# Nanobody substitutions against a DUF721 protein

The target was a DUF721 domain-containing protein from Candidatus Magasanikbacteria, possibly a single domain of it: MQTLGSLLNRPNQNRPLLKQVRAAMVVEAANEFISKTYGQGAENQARALYLKNGILTIACLSSVLAQEMRLREKELLRAVSAKFSPDTIKKVRYLA

The starting nanobody was: QVQLQESGGGLVQPGGSLRLSCAASGSISSINNTGWYRQPPGKQREWVATIYSSGLIIYADSVKGRFAISRDNAKNTVYLQMNDLKPEDTAVYYCNARQGARSSWGQGTQVTVSS

The site covered two mostly helical stretches of the target, roughly Phe33 to Gln45 and Val64 to Glu75. The nanobody met them with all three CDR loops, while its framework Trp47 rested against target Gln40 and Gly41. Numbering is sequential along each chain, and residues belong to the nanobody unless marked as the target's.

All structures and outcomes here were computed, and none was measured at the bench. Each design was made from the current lead, initially the starting nanobody, and compared with it. Substitutions were carried forward only where stated.

## The loops around target residues 36 to 39

Design 1 combined N32D and N33V in CDR1 with L56R in CDR2. Both asparagines had hydrogen-bonded to the backbone of target Thr37, with Asn32 also touching target Arg72, and Leu56 had rested on target Val64. Predicted binding was sharply reduced. No reliable binding pose emerged, so the cause was uncertain, but valine has no side-chain hydrogen-bond donor and arginine may have suited the nonpolar contact poorly.

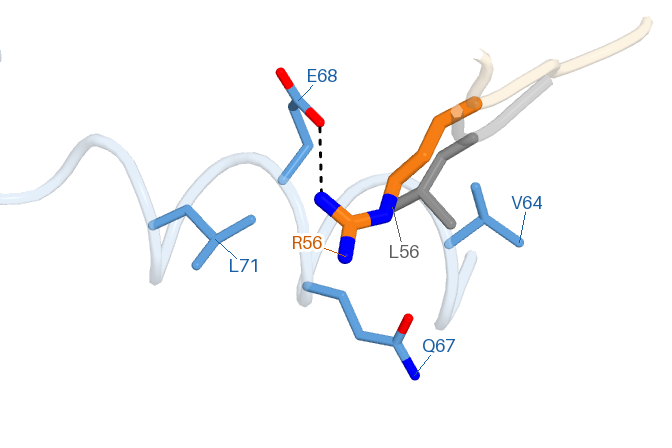
L56R near target Val64, Gln67, Glu68 and Leu71, with the old side chain gray, the new one orange and target residues blue. These views use one predicted model apiece and draw its polar contacts as dashes; the text counts only contacts that most of the models share.

Design 2 carried Y52R, L56F and G100T. Tyr52 had lain against target Tyr38 and Glu68, bonding to the former's backbone. Leu56 had met target Val64, and Gly100 had grazed target Lys36 and Thr37. The calculation strongly disfavored this set and left its placement uncertain. Losing the ring at 52 was a plausible cause, though it was not isolated.

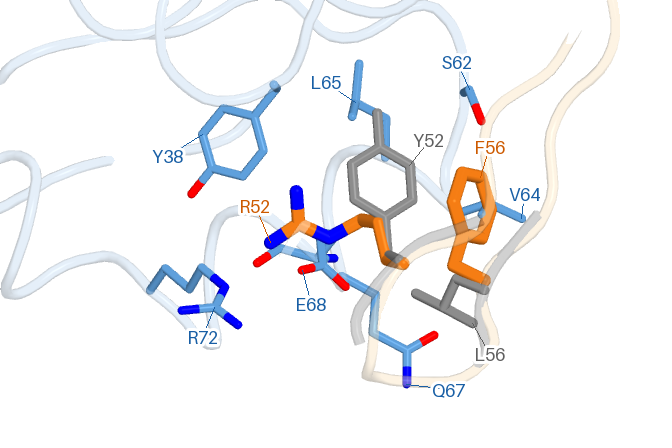
Y52R and L56F laid onto the earlier design's pose, near target Tyr38, Val64 and Glu68.

Design 3 made one substitution in CDR3, R98G. Arg98 had hydrogen-bonded to the backbone of target Lys36 and leaned on target Thr37 and Gly39. The change was predicted to diminish binding. No dependable pose was found, probably because glycine left no side chain to reach this part of the target.

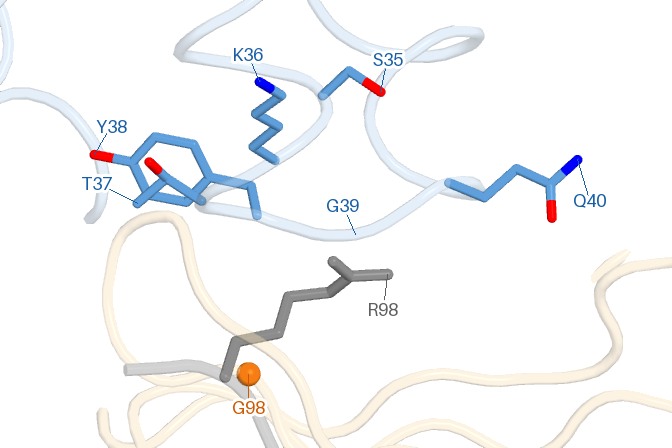
R98G beside target residues Ser35 to Gln40.

Design 4 brought together N32G, S53L and Q99E. Asn32 had bridged target Thr37 and Arg72, Ser53 had brushed target Glu68 and Arg72, and Gln99 had lacked a consistent partner. Predicted binding was reduced, and the new contacts could not be established. Glycine may have left a gap at 32, but either other substitution could have contributed.

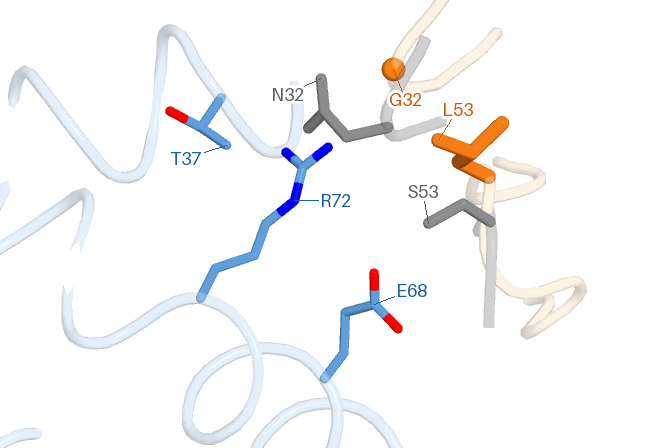
N32G and S53L with target Thr37, Glu68 and Arg72.

Design 5 applied N32I alone, replacing the amide that lay between target Thr37 and Arg72 with a branched hydrocarbon. It was disfavored by the calculation, with no trustworthy pose. In this background, isoleucine apparently could not make up for the hydrogen bond to the target backbone.

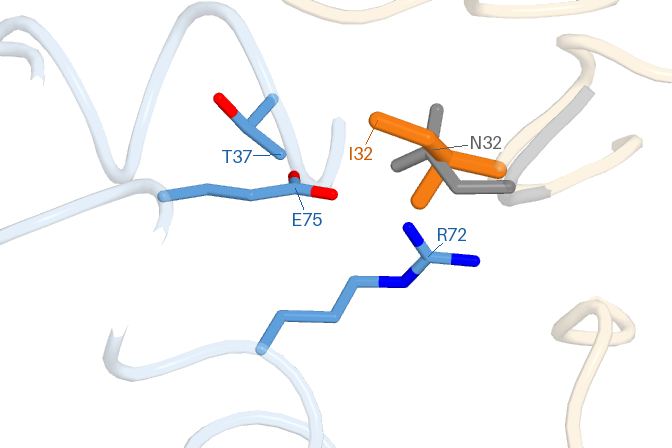
N32I with target Thr37, Arg72 and Glu75.

Design 6 contained S53Q, R98A and A101N. Arg98 had bonded to the backbone of target Lys36, whereas Ser53 had only skimmed target Glu68 and Arg72, and Ala101 target Lys36 and Thr37. Together they were predicted to diminish binding. The pose was unresolved, but shortening Arg98 was a likely factor, given the result for R98G.

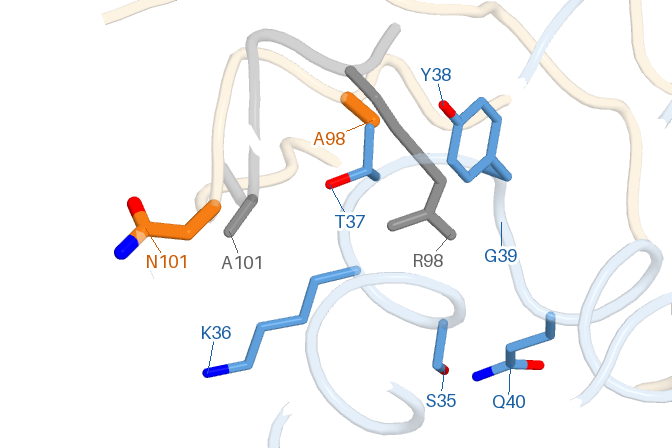
R98A and A101N beside target residues Ser35 to Gln40.

Design 7 introduced I31S, N33K and I57F. Of the old residues, only Asn33 had held a steady contact, its hydrogen bond to the backbone of target Thr37. Predicted binding fell steeply, and the nanobody could not be placed reliably. Lysine may have been too long to reproduce that bond, although replacing the isoleucines could also have reshaped the loops.

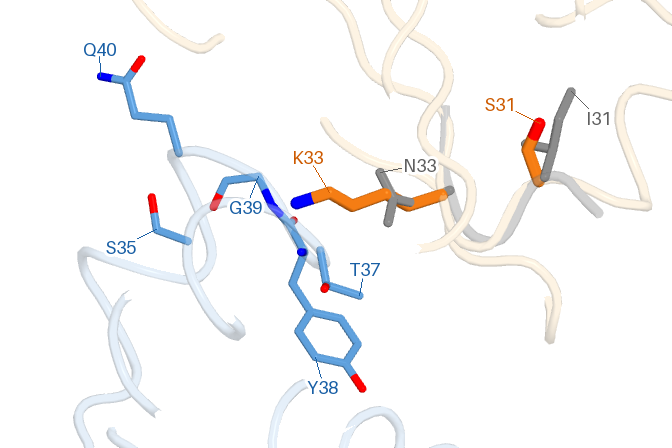
N33K and I31S laid onto the earlier design's pose, near target Thr37, Tyr38 and Gly39.

Design 8 used N32K, at the asparagine that contacted target Thr37 and Arg72. The calculation disfavored it and gave no clear pose. A positive charge beside target Arg72 may have added repulsion to the loss of the amide.

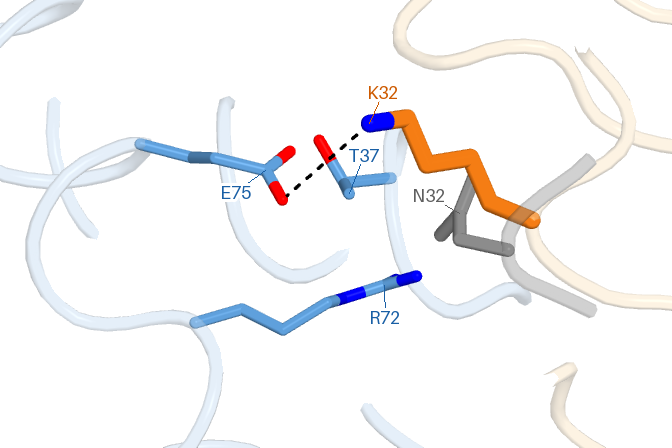
N32K with target Thr37, Arg72 and Glu75.

## CDR2 between target Tyr38 and Glu68

Design 9 made the substitution Y52W. The tyrosine had sat against target Tyr38 and Glu68 and bonded to the backbone of the former. Predicted binding was greatly reduced. No convincing pose remained, which suggested that being aromatic was not enough and that the larger indole did not fit.

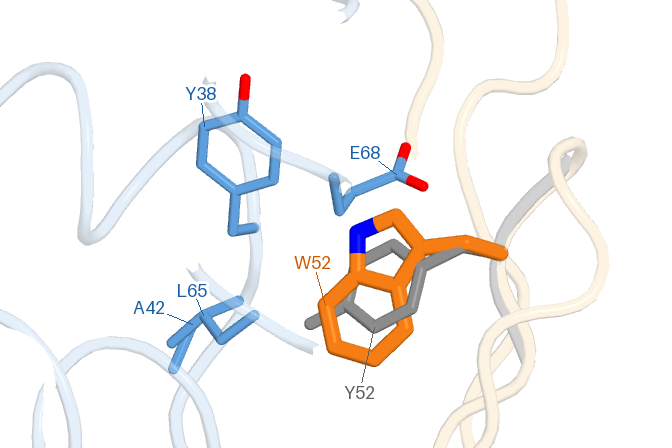
Y52W laid onto the earlier design's pose, among target Tyr38, Ala42, Leu65 and Glu68.

Design 10 changed consecutive residues with Y52L, S53W and S54A. All had touched target Glu68, Ser53 faintly and Ser54 through a hydrogen bond, and Tyr52 had also engaged target Tyr38. The combination was predicted to diminish binding. Its contacts were uncertain, and the missing ring, the missing hydroxyl at 54 or the bulk at 53 could each have been responsible.

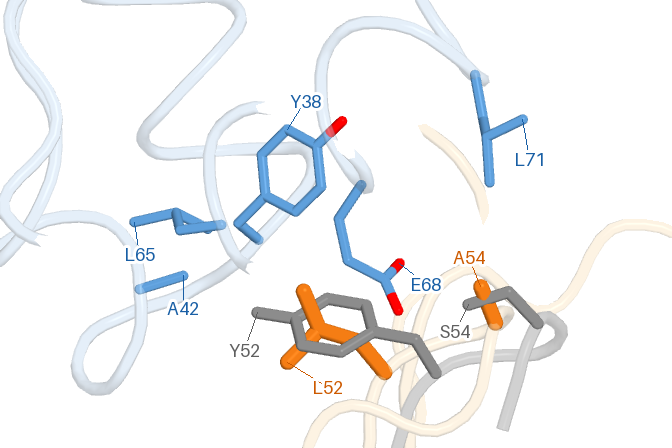
Y52L and S54A with target Tyr38, Leu65, Glu68 and Leu71.

Design 11 combined Y52I, I58L and R98E. Tyr52 had contacted target Tyr38 and Glu68, Ile58 target Gly41, and Arg98 target Lys36, Thr37 and Gly39. Predicted binding was reduced, with no reliable pose. The lost ring and the reversed charge seemed likelier causes than the conservative change at 58.

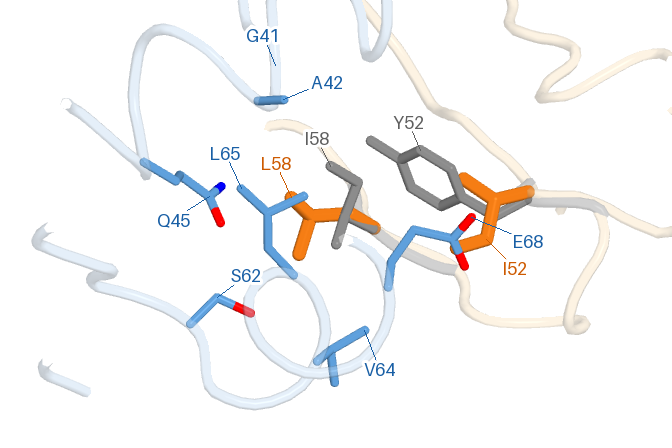
Y52I and I58L laid onto the earlier design's pose, near target Gly41, Ala42, Gln45 and Glu68.

## The target helix from Glu68 to Glu75

Design 12 carried N32I, S54T and G100M. Asn32 had contacted target Thr37 and Arg72, Ser54 had bonded to target Glu68, and Gly100 had only grazed target Lys36 and Thr37. Predicted binding was improved, and this design became the current lead.

Met100 reached target Phe33, Arg72 and Glu75. Thr54 kept the bond to target Glu68 and added one from its own backbone, while Ile32 lay against target Thr37 and Arg72 without a hydrogen bond. Since N32I alone had been disfavored, the gain probably depended on Met100, Thr54 or both.

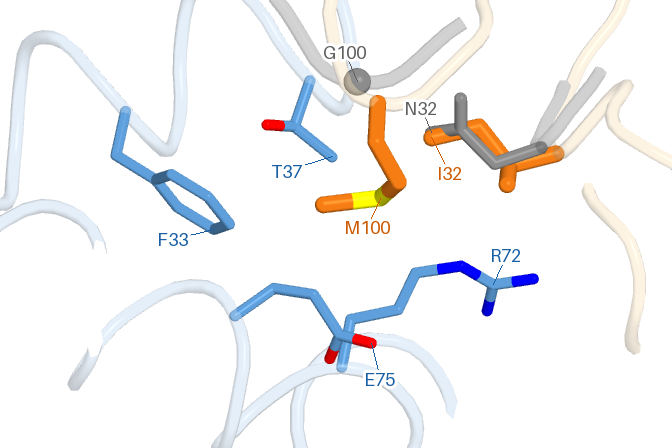
G100M and N32I with target Phe33, Thr37, Arg72 and Glu75.

Design 13 introduced S53P. In the current lead, Ser53 had formed hydrogen bonds to target Glu68 and Arg72. The substitution was disfavored by the calculation. Pro53 made only glancing contact with target Glu68, and Met100 lost touch with target Arg72. Proline has neither a hydroxyl nor a backbone NH, which probably explained the cost.

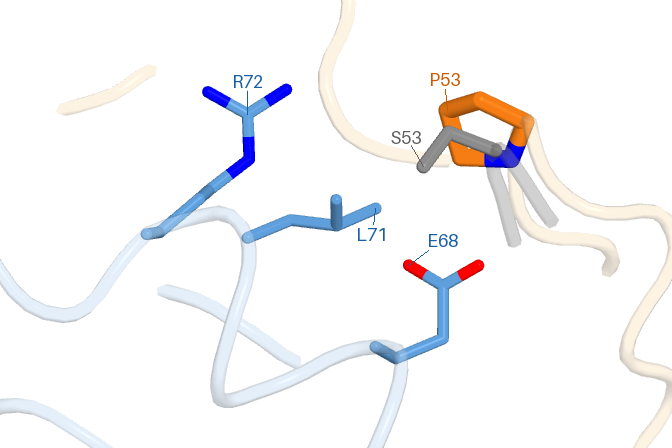
S53P with target Glu68, Leu71 and Arg72.

## The CDR2 and CDR3 flanks

Design 14 brought together Y52F, I58L and Y59D. Tyr52 had rested on target Tyr38 and Glu68 and bonded to the former's backbone, Ile58 had touched target Gly41 and Gln45, and Tyr59 had had no regular partner. The set was predicted to boost binding, and all three substitutions passed into the current lead.

Phe52 kept the ring contacts without the hydrogen bond, Leu58 met target Ala42 and Gln45, and Asp59 still had no steady contact. Ile32's packing and Asn33's hydrogen bond both shifted from target Thr37 to target Tyr38, and Leu56 gained contact with target Glu68. The interface seemed to have resettled, with Asn33 taking over the tyrosine's bonding role, but no single substitution could be credited.

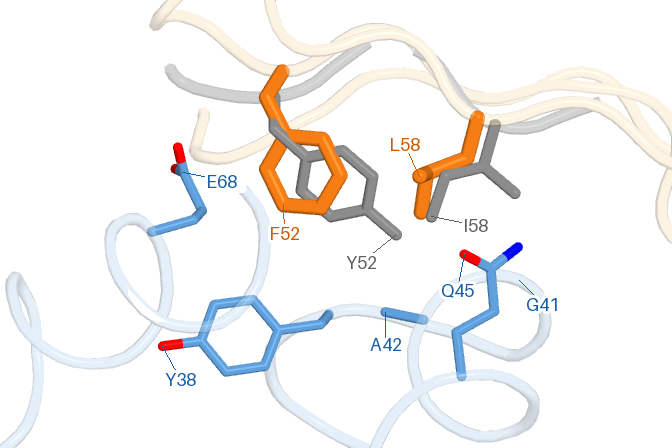
Y52F and I58L with target Tyr38, Gly41, Ala42, Gln45 and Glu68.

Design 15 contained T54R, R98Y and M100Y. Thr54 had bonded to target Glu68 and Arg98 to the backbone of target Lys36, while Met100 had nestled against target Phe33, Thr37 and Glu75. The calculation strongly disfavored the design and found no dependable pose. The bulky replacements may have crowded the interface, despite the possible attraction between Arg54 and target Glu68.

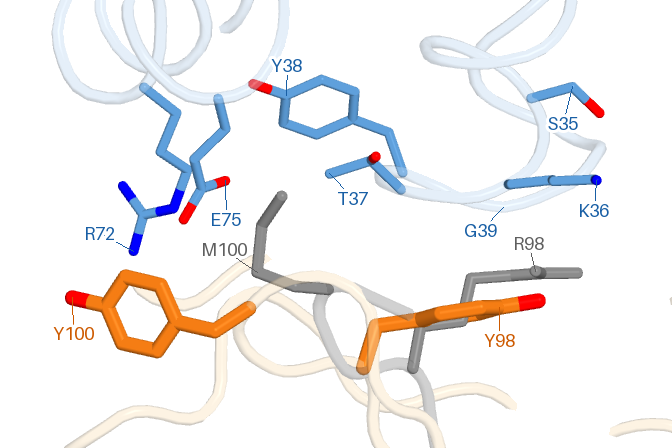
R98Y and M100Y with target Lys36, Thr37, Tyr38, Arg72 and Glu75.

Design 16 made the substitution L56M, where leucine had covered target Val64, Leu65 and Glu68. Predicted binding was reduced. Methionine touched the same residues, but Leu58 lost contact with target Gln45. The branched, less flexible leucine may have held this side of CDR2 in place better.

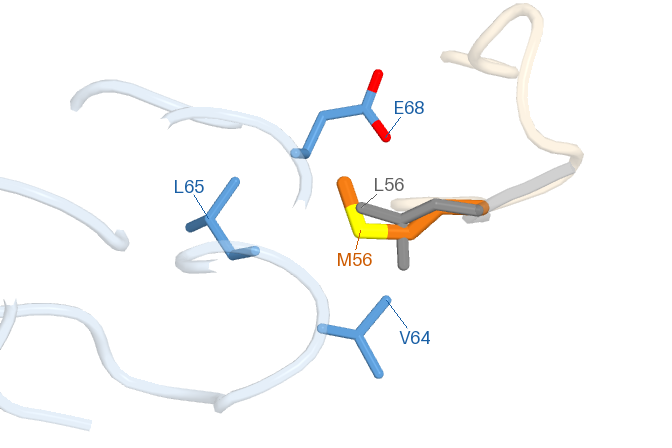
L56M with target Val64, Leu65 and Glu68.

Design 17 applied A101H in CDR3, where alanine had made no lasting contact with the target. It was favored by the calculation and became the current lead. His101 made no lasting contact either, so the contacts did not explain the gain.

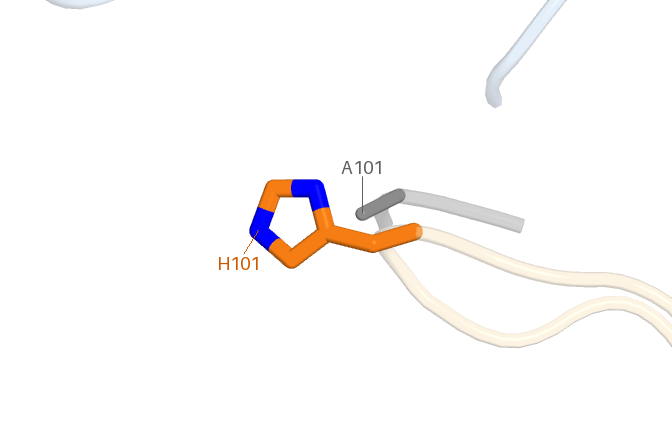
A101H, with no target residue close enough to be drawn.

Design 18 combined L56Y, L58S and R98H. Leu56 had contacted target Val64, Leu65 and Glu68, Leu58 target Ala42 and Gln45, and Arg98 target Lys36, Tyr38 and Gly39. These substitutions were predicted to diminish binding.

Tyr56 bonded to target Gln45 and stayed on target Val64 and Leu65, but left target Glu68. Ser58 bonded to the backbone of target Gly41, and His98 kept the arginine's contacts while adding target Thr37. The nanobody's Tyr37 and Thr50 also reached target Gln40 and Gly41, respectively. The added contacts may have been worth less than the leucine packing or arginine charge given up.

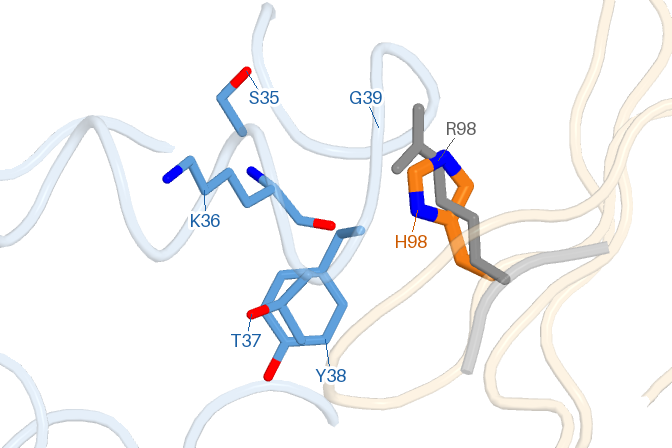
R98H beside target residues Ser35 to Gly39.

Design 19 carried T54Y, R98H and M100E. Thr54 and Arg98 had supplied hydrogen bonds to target Glu68 and the backbone of target Lys36, and Met100 had lain against target Phe33, Thr37 and Glu75. Predicted binding was sharply reduced, and no clear pose emerged. His98 had been compatible with a defined pose in design 18, so likelier causes were tyrosine's bulk at 54 or a negative charge near target Glu75.

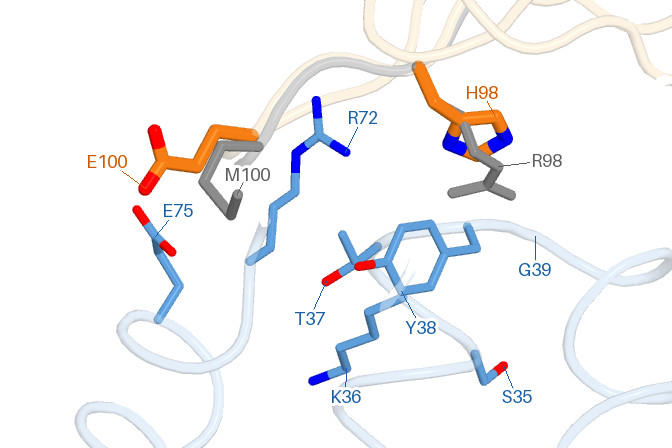
M100E and R98H laid onto the earlier design's pose, near target Lys36, Thr37, Arg72 and Glu75.

## The whole interface

The best design overall was design 17, which carried N32I, Y52F, S54T, I58L, Y59D, G100M and A101H. Its predicted binding was greatly improved over the start, and its interface was modelled with moderate confidence.

Its sequence was: QVQLQESGGGLVQPGGSLRLSCAASGSISSIINTGWYRQPPGKQREWVATIFSTGLILDADSVKGRFAISRDNAKNTVYLQMNDLKPEDTAVYYCNARQMHRSSWGQGTQVTVSS

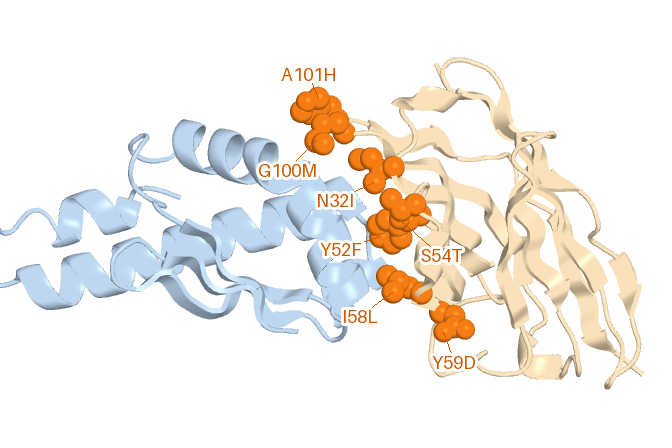
The whole final complex, with the target pale blue, the nanobody pale orange and side chains that differ from the start as orange spheres.

The predictions favored a binder that combined hydrogen bonds to the target backbone with closely fitting nonpolar side chains. Asn33 and Arg98 bonded to the backbone of target Tyr38 and Lys36, respectively, and small hydroxyl-bearing residues at 53 and 54 suited the area around target Glu68. Position 52 did best with a single aromatic ring against target Tyr38 and Glu68. The remaining packing came from Trp47 on target Gln40 and Gly41, Leu56 on target Val64 and Leu65, Leu58 on target Ala42 and Gln45, and Met100 on target Phe33, Thr37 and Glu75. Ile32, against target Tyr38 and Arg72, was favored only alongside other substitutions.

As single substitutions, the predictions argued against lysine at 32, tryptophan at 52, proline at 53, methionine at 56 and glycine at 98. Less directly, because the evidence came from combined substitutions, they also disfavored replacing Asn33, putting a large residue at 54, or placing a charge at the packing positions 52, 56 and 100.